Substitutions in a minibinder against a Shewanella DUF3024 protein

The target was a DUF3024 domain-containing protein from an unclassified Shewanella.

Target sequence: MAISEFEIKRCEKELDKFIDEHRPPVHVRDQLDISYQIENQSVVLFEIRANFRNPSEKLDIPIAKATYVKTQKVWKIYWQKSDLKWHVYEPVATVKHLEDFLNVVGQNEYDCFFS

Starting binder sequence: PPFLRFFRRLFLRFLRRQGFDRDDVDDVLDAIDDDDDDDDDFDSFFARIRRRNGNDDQVDAFEYFFRIFRLLLQ

Predicted starting complex, target first:
């Protein structure tokens, strides 16, 4: 089942704040930026960057995903490895609140998917 | 600033996905940490990458990274 319109607006508030805190300065955003998408019960964070082979084209590259599991009332956290597949984020597999997911991503985890 | 740390990790992931190995990534990090004549360090790295590869993809990827890095310094 999709997240309700009211719950979507609440998620958007939190996501907009996260983006505002972590996106680069305005003069860089044409080359590199971050954004999000809410899709069914999932929130996906994206890197947006220019395609250096075709600079008029932008690429949306997934960073992290959180999927809400209604029966457990938790968000499952995933990240995309170099195989371009979603993997459970083993250091913190679930969190209760969306802001906890955003904190995990923003706290600069020391783990494998950035090293 | 917090956005630099976040973007540094995104750039490292980008480089690895373009086929740069650990030694290449270490060289880029060393060039970033050296505040002196950064252009000479990067030119040396470019020459080595071009010589090693007949493929321009890694050079183009590095030029993209360098452009963003210069923008962030403004």
């Amino acid at each position: 089942m999709a997240i309700s319109e009211f719950e979507i607006k609440r998620c958007e508030k939190e996501l907009d704040k996260f983006i505002d805190e972590h996106r680069p300065p305005v003069h860089v955003r044409d080359q590199l930026d971050i954004s999000y998408q809410i899709e069914n019960q999932s929130v996906v964070l994206f890197e947006i960057r220019a395609n250096f082979r075709n600079p008029s084209e932008k690429l949306d590259i997934p960073i992290a995903k959180a999927t809400y599991v209604k029966t457990q009332k938790v968000w499952k956290i995933y990240w995309q490895k170099s195989d371009l597949k979603w993997h459970v984020y083993e250091p913190v597999a679930t969190v209760k609140h969306l802001e906890d997911f955003l904190n995990v991503v923003g706290q600069n985890e020391y783990d494998c998917f950035f090293s | 600033p917090p956005f630099l740390r976040f973007f540094r990790r995104l750039f490292l992931r980008f480089l690895r996905r373009q086929g740069f190995d650990r030694d290449d990534v270490d060289d880029v990090l060393d060039a970033i940490d050296d505040d002196d004549d950064d252009d000479d360090d990067f030119d040396s790295f470019f020459a080595r990458i071009r010589r090693r590869n007949g493929n321009d993809d890694q050079v183009d990827a590095f030029e993209y990274f360098f452009r963003i890095f210069r923008l962030l310094l403004q």

Every structure and binding outcome here is a computed prediction, with no measurement behind it.

The first candidate, A61D, left predicted binding about the same as for the starting design, which served as the reference. Ala61, in the binder's fourth helix, had rested against target Phe52, whereas aspartate found no lasting partner. Binder Glu63 picked up Phe52, and the salt bridge from binder Arg13 to target Glu47 disappeared. Gains and losses may have offset each other, and the reference was kept.

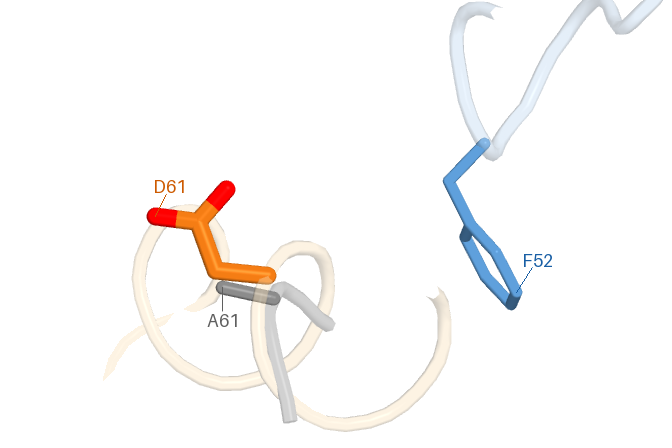
A61D beside target Phe52, with the old side chain in gray, the new one in orange and target residues in blue. The close-ups each come from a single predicted structure, whose polar contacts are dashed; a bond that most other predictions lack is treated as absent in the text.

With Y64S, computed binding again held roughly steady. Binder Tyr64 had hydrogen-bonded to the backbone of target Gln31 and lain against Arg49, Ala50 and Phe52. The much smaller serine kept only Phe52. The contacts do not explain why so much could be given up, and the substitution was not adopted.

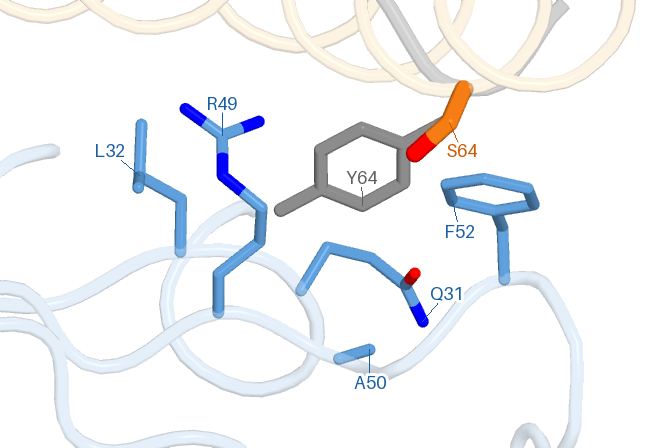
Y64S with target Gln31, Leu32, Arg49, Ala50 and Phe52.

F3H+F6M produced a predicted gain. In the binder's first helix, His3 touched target Pro25 as Phe3 had, while Met6 kept the contact of Phe6 with target Ile34 and added His22 and Phe114. Binder Pro2 also reached target Glu21 and His22, and binder Arg9 hydrogen-bonded to the backbone of target Gln107, though binder Leu72 left target Val28. Flexible methionine may follow this surface better than a rigid ring, but neither substitution was tested alone, so the credit belongs to the pair. This candidate became the reference.

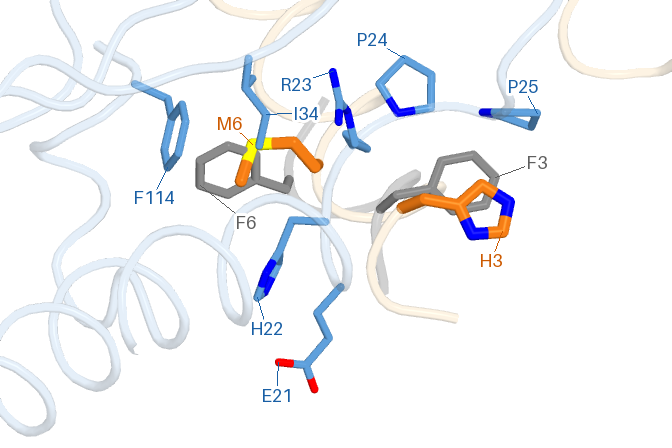
F3H+F6M near target His22, Pro25, Ile34 and Phe114.

L10I made no real difference to predicted binding. Like the leucine it replaced in the first helix, isoleucine touched target Leu32, Glu47 and Phe114. The two have the same size and hydrophobic character, which probably made them interchangeable, even though binder Tyr64 lost its hydrogen bond to the target's Gln31 backbone. Leucine was retained.

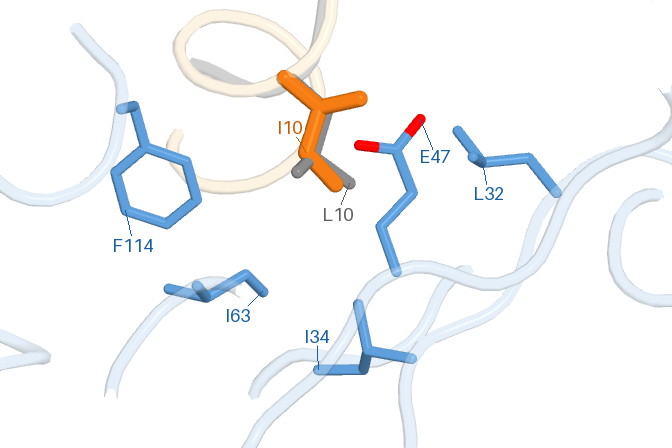
L10I among target Leu32, Ile34, Glu47, Ile63 and Phe114.

For L10F, at the same position, computed binding went down. The ring kept all of leucine's partners and added target Ile34 and Ile63. However, binder Met6 lost Ile34, and binder Arg17 lost a hydrogen bond to the backbone of target Ser115. Since isoleucine had been tolerated, the likely problem was bulk: a larger side chain can touch more of the target while displacing its own neighbors. The reference stood.

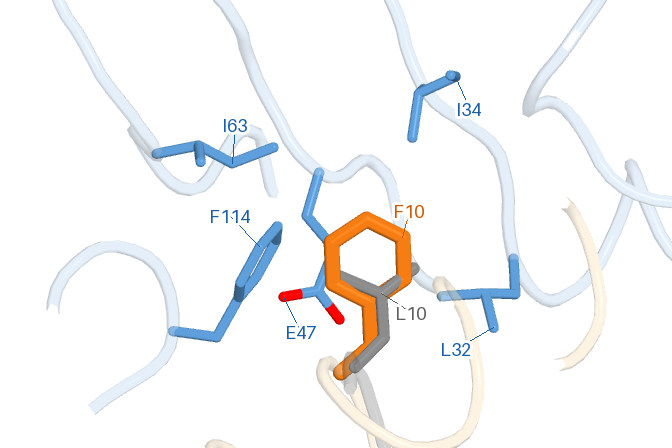
L10F among target Leu32, Ile34, Glu47, Ile63 and Phe114.

The next candidate carried F65W, and its predicted binding was essentially unchanged. Phe65, in the binder's fourth helix, had touched target Leu32 and Arg49, while tryptophan reached only Leu32. The larger ring seemed to fit without offering anything more, and it was not carried forward.

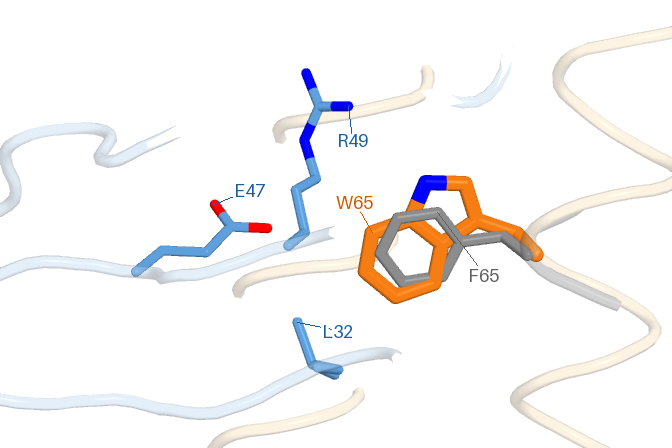
F65W near target Leu32, Glu47 and Arg49.

Predicted binding was stronger with F7M. Binder Phe7, in the first helix, had leaned on target Leu32, and methionine reached both Leu32 and Pro24. Binder Phe11 now met Leu32 too, and binder His3 met target His22, although binder Phe65 lost its contacts with the target. A slimmer, pliable hydrophobic side chain plausibly let the helix settle more closely against this patch. The candidate became the new reference.

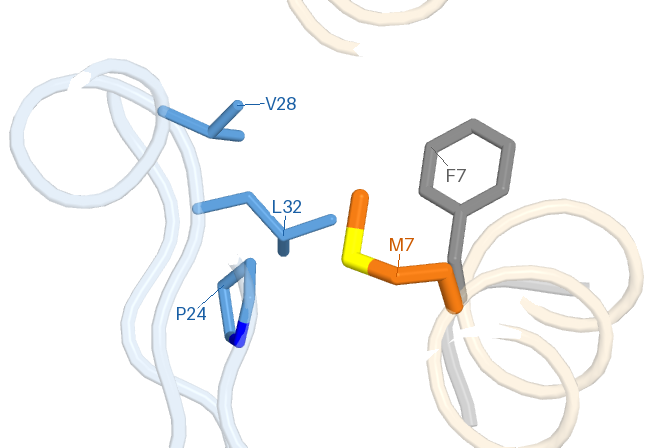
F7M with target Pro24, Val28 and Leu32.

R13Y brought a large predicted loss. Arg13, in the binder's first helix, had formed a salt bridge with target Glu47, hydrogen-bonded to the backbone of Pro62 and lain against Phe114 and Ser115. With tyrosine, the binder could not be placed reliably on the target, so there were no new contacts to read. Tyrosine has neither arginine's positive charge nor its flexible reach, and this site probably depended on one or both. Arginine stayed.

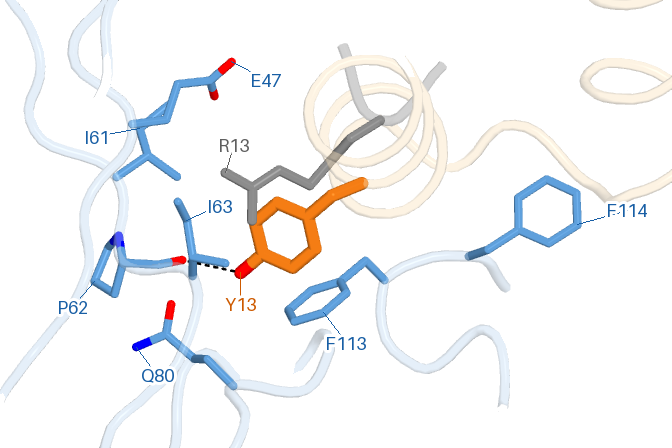
R13Y near target Glu47, Pro62, Ile63 and Phe114.

Combining L10I+A61D sent computed binding sharply down. Binder Ile10 kept leucine's partners, and binder Asp61 stayed against target Phe52 while adding a salt bridge to Arg53. Elsewhere, binder Phe11, Phe14 and Gln18 lost target Leu32, Arg49 and Phe52, respectively. Each substitution had been neutral in an earlier reference, so this candidate alone could not show whether one of them or the combination was responsible. A new salt bridge was no guarantee of a predicted gain, and the pair was dropped.

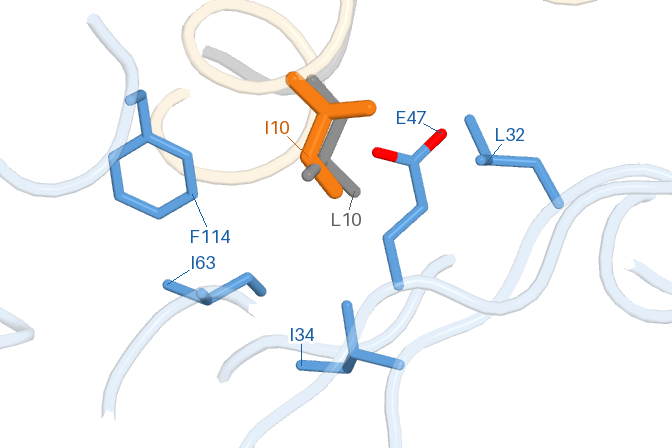
The L10I substitution of this pair, with target Leu32, Glu47 and Phe114.

Q18N had little effect on predicted binding. Gln18, in the binder's first helix, had rested on target Phe52, and the shorter asparagine only grazed it. This suggested that the contact contributed little by itself. The reference did not change.

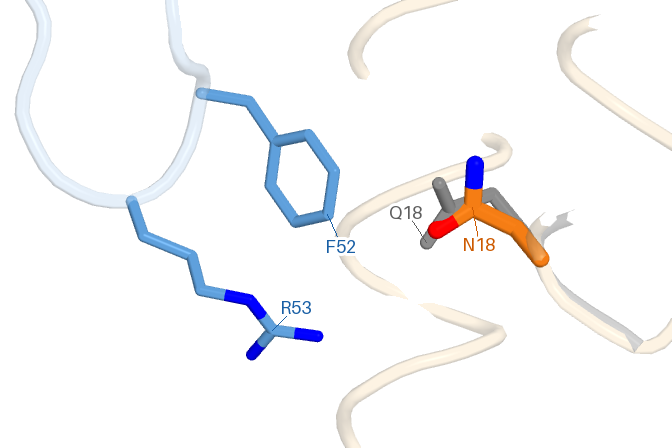
Q18N beside target Phe52 and Arg53.

Y64Q was expected to hurt binding. Glutamine made no persistent contact with the target, giving up tyrosine's hydrogen bond to the Gln31 backbone and its contacts with Arg49 and Phe52. Binder Phe14 and Gln18 also came away from Phe52. Serine, tolerated here in the starting design, had at least kept Phe52, so holding that residue may matter more than having a ring, though the two tests used different references. Tyrosine was kept.

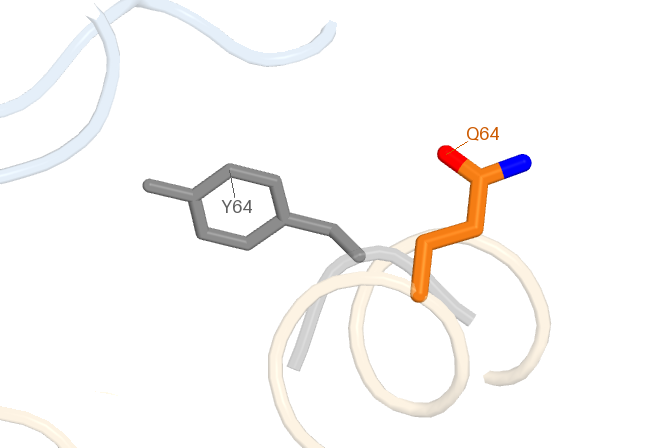
Y64Q, with the old binder laid onto the new pose and no target residue near enough to draw.

Q58N+L72V gave weaker predicted binding. Both positions lie in the binder's fourth helix. Residue 58 had no regular partner on the target before or after, while Val72 kept leucine's contact with target Pro25 and added Val28. Meanwhile, binder Phe11 lost target Leu32, and binder Phe14 and Gln18 lost target Phe52. Those more distant changes may account for the result, but it could not be assigned to either substitution, and neither was kept.

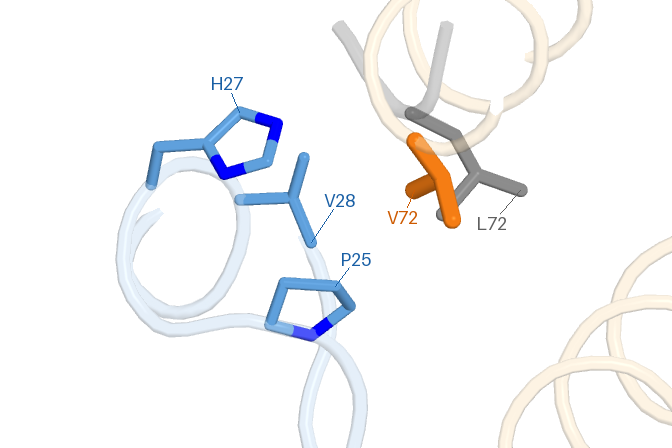
The L72V substitution of this pair, with target Pro25, His27 and Val28.

Computed binding fell with L71S. Leu71, near the end of the binder's fourth helix, had used its backbone to hydrogen-bond to target His27. Serine merely brushed His27 and Val28, and the bond was gone. Since serine has the same backbone atoms, the effect was presumably indirect, with leucine, a good helix former, helping to hold them in position. The reference was retained.

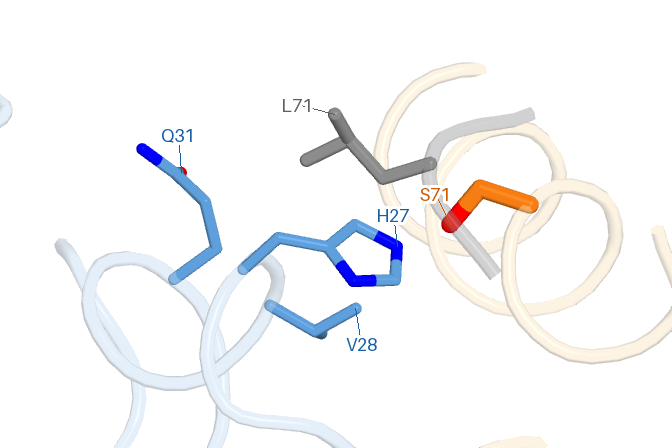
L71S near target His27, Val28 and Gln31.

A61L led to much weaker predicted binding. Leucine touched target Phe52 just as alanine had, gaining no further partner. Binder Phe11 lost target Leu32, binder Gln18 lost Phe52, and binder Tyr64 lost its hydrogen bond to the Gln31 backbone. Together with the earlier pair containing Asp61, this hinted that the current reference had little room here, although the starting design had accommodated aspartate. Alanine remained.

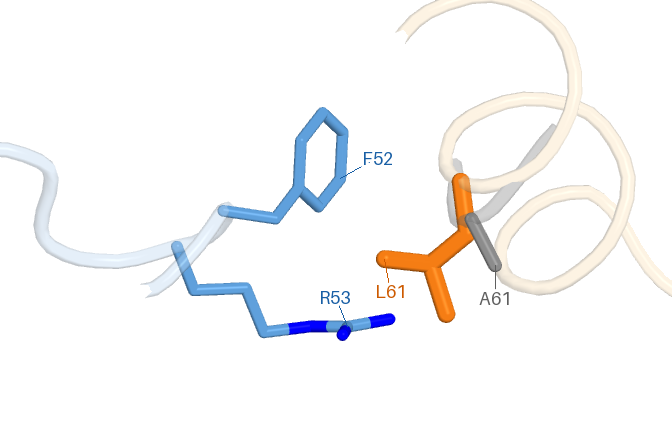
A61L beside target Phe52 and Arg53.

L71D resulted in a predicted loss. Asp71 had no stable contact with the target, so the backbone hydrogen bond to target His27 was again missing, and binder Ile68 also lost target Leu32. Aspartate and serine are both short, polar and less inclined to form helices than leucine, which supported the idea that leucine steadied this end of the helix. The candidate was set aside.

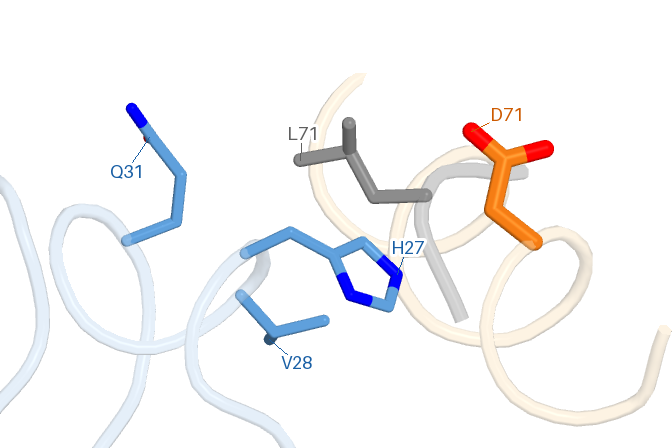
L71D near target His27, Val28 and Gln31.

With I68V, computed binding went up. Valine, in the binder's fourth helix, touched target Gln31 and Leu32 just as isoleucine had, and nothing changed elsewhere. Being one carbon smaller, it may have eased a tight fit, but the contacts themselves do not explain the gain. This candidate took over as the reference.

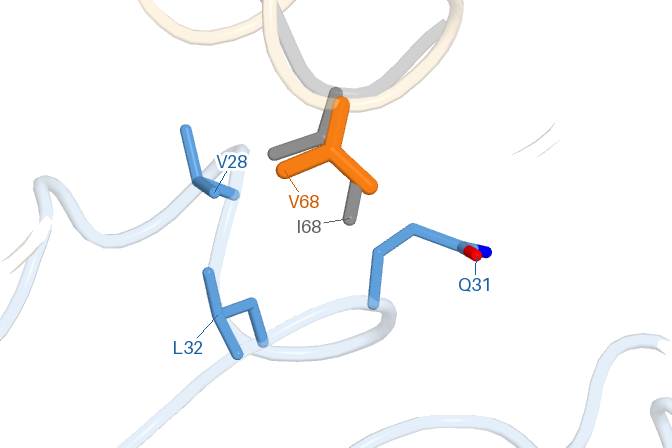
I68V with target Val28, Gln31 and Leu32.

L10I, tried in the new reference, left predicted binding level. Isoleucine again preserved the contacts with target Leu32, Glu47 and Phe114, this time with no changes elsewhere. The position appeared to accept either branching pattern at this size, and leucine stayed in place.

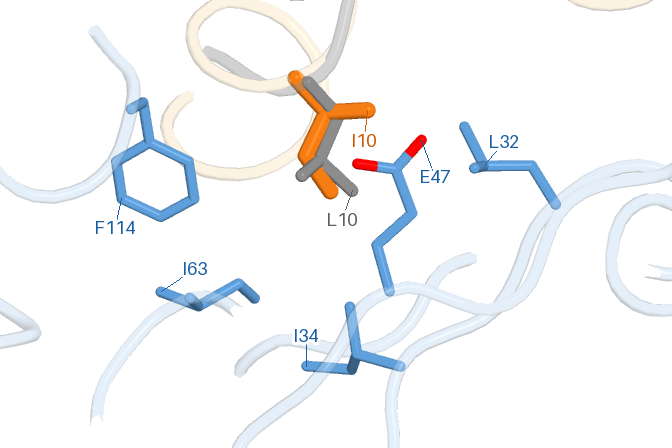
L10I in the Val68 binder, with target Leu32, Glu47 and Phe114.

A61D on its own now caused a large predicted loss. Aspartate kept alanine's contact with target Phe52 but formed no salt bridge. As with leucine at this position, binder Phe11 lost target Leu32 and binder Gln18 lost Phe52, and new contacts from binder Tyr64 and Phe65 did not compensate. This pointed to A61D as the likely cause of the L10I+A61D result. A substitution that was neutral in the starting design had become costly, perhaps because the improved interface had less freedom to adjust. The reference was kept.

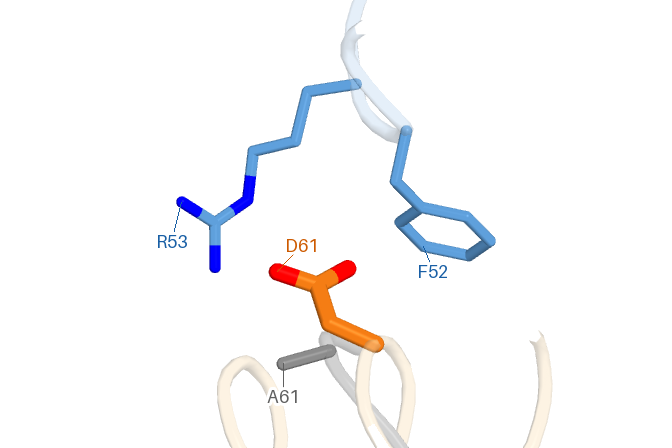
A61D in the Val68 binder, beside target Phe52 and Arg53.

Predicted binding was weaker for F14I. Phe14, in the binder's first helix, had lain against target Arg49 and Phe52. Isoleucine kept both and added Glu47, and further contacts appeared elsewhere, so lost partners cannot explain the result. A flat aromatic ring may interact better with arginine's charged group and with another ring than a branched aliphatic chain does. Phenylalanine was retained.

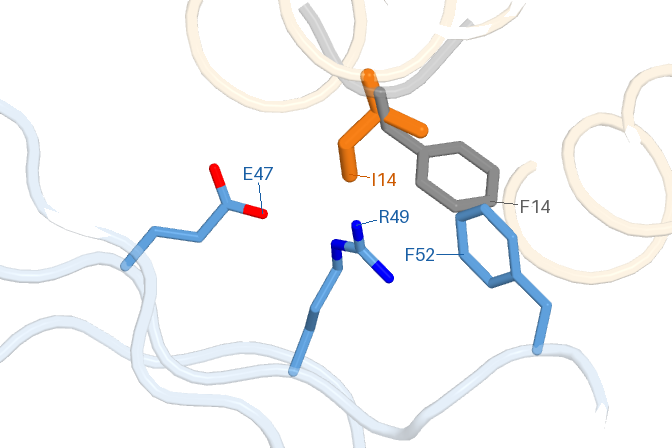
F14I with target Glu47, Arg49 and Phe52.

The best design overall was the I68V candidate, carrying F3H+F6M+F7M+I68V. It showed a large predicted gain over the starting design, and its interface was modelled with confidence.

Final binder sequence: PPHLRMMRRLFLRFLRRQGFDRDDVDDVLDAIDDDDDDDDDFDSFFARIRRRNGNDDQVDAFEYFFRVFRLLLQ

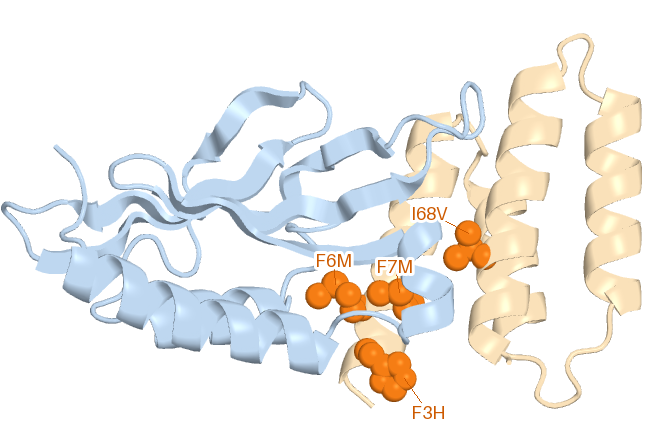
The whole final complex, with the target in pale blue, the binder in pale orange and the side chains that differ from the start as orange spheres.

For this target, the predictions favor a binder whose first and fourth helices cover the surface around target Leu32, Ile34, Phe52 and Phe114 with hydrophobic side chains of carefully limited size. On the binder, they favor methionine at position 7, methionine at 6 together with histidine at 3, leucine or isoleucine at 10, and valine at 68. Around target Arg49 and Phe52, they favor the rings of binder Phe14 and, less certainly, Tyr64, with a small alanine at 61. The main polar anchors appear to be binder Arg13, paired with target Glu47, and the backbone of binder Leu71, bonded to target His27.

The predictions argue against a bulky ring at binder position 10, tyrosine at 13, isoleucine at 14, glutamine at 64, short polar residues at 71, and leucine or aspartate at 61 in the improved designs. They also suggest judging each substitution by its effect on the whole interface in the current reference, since extra contacts at the substituted position often came with a predicted loss.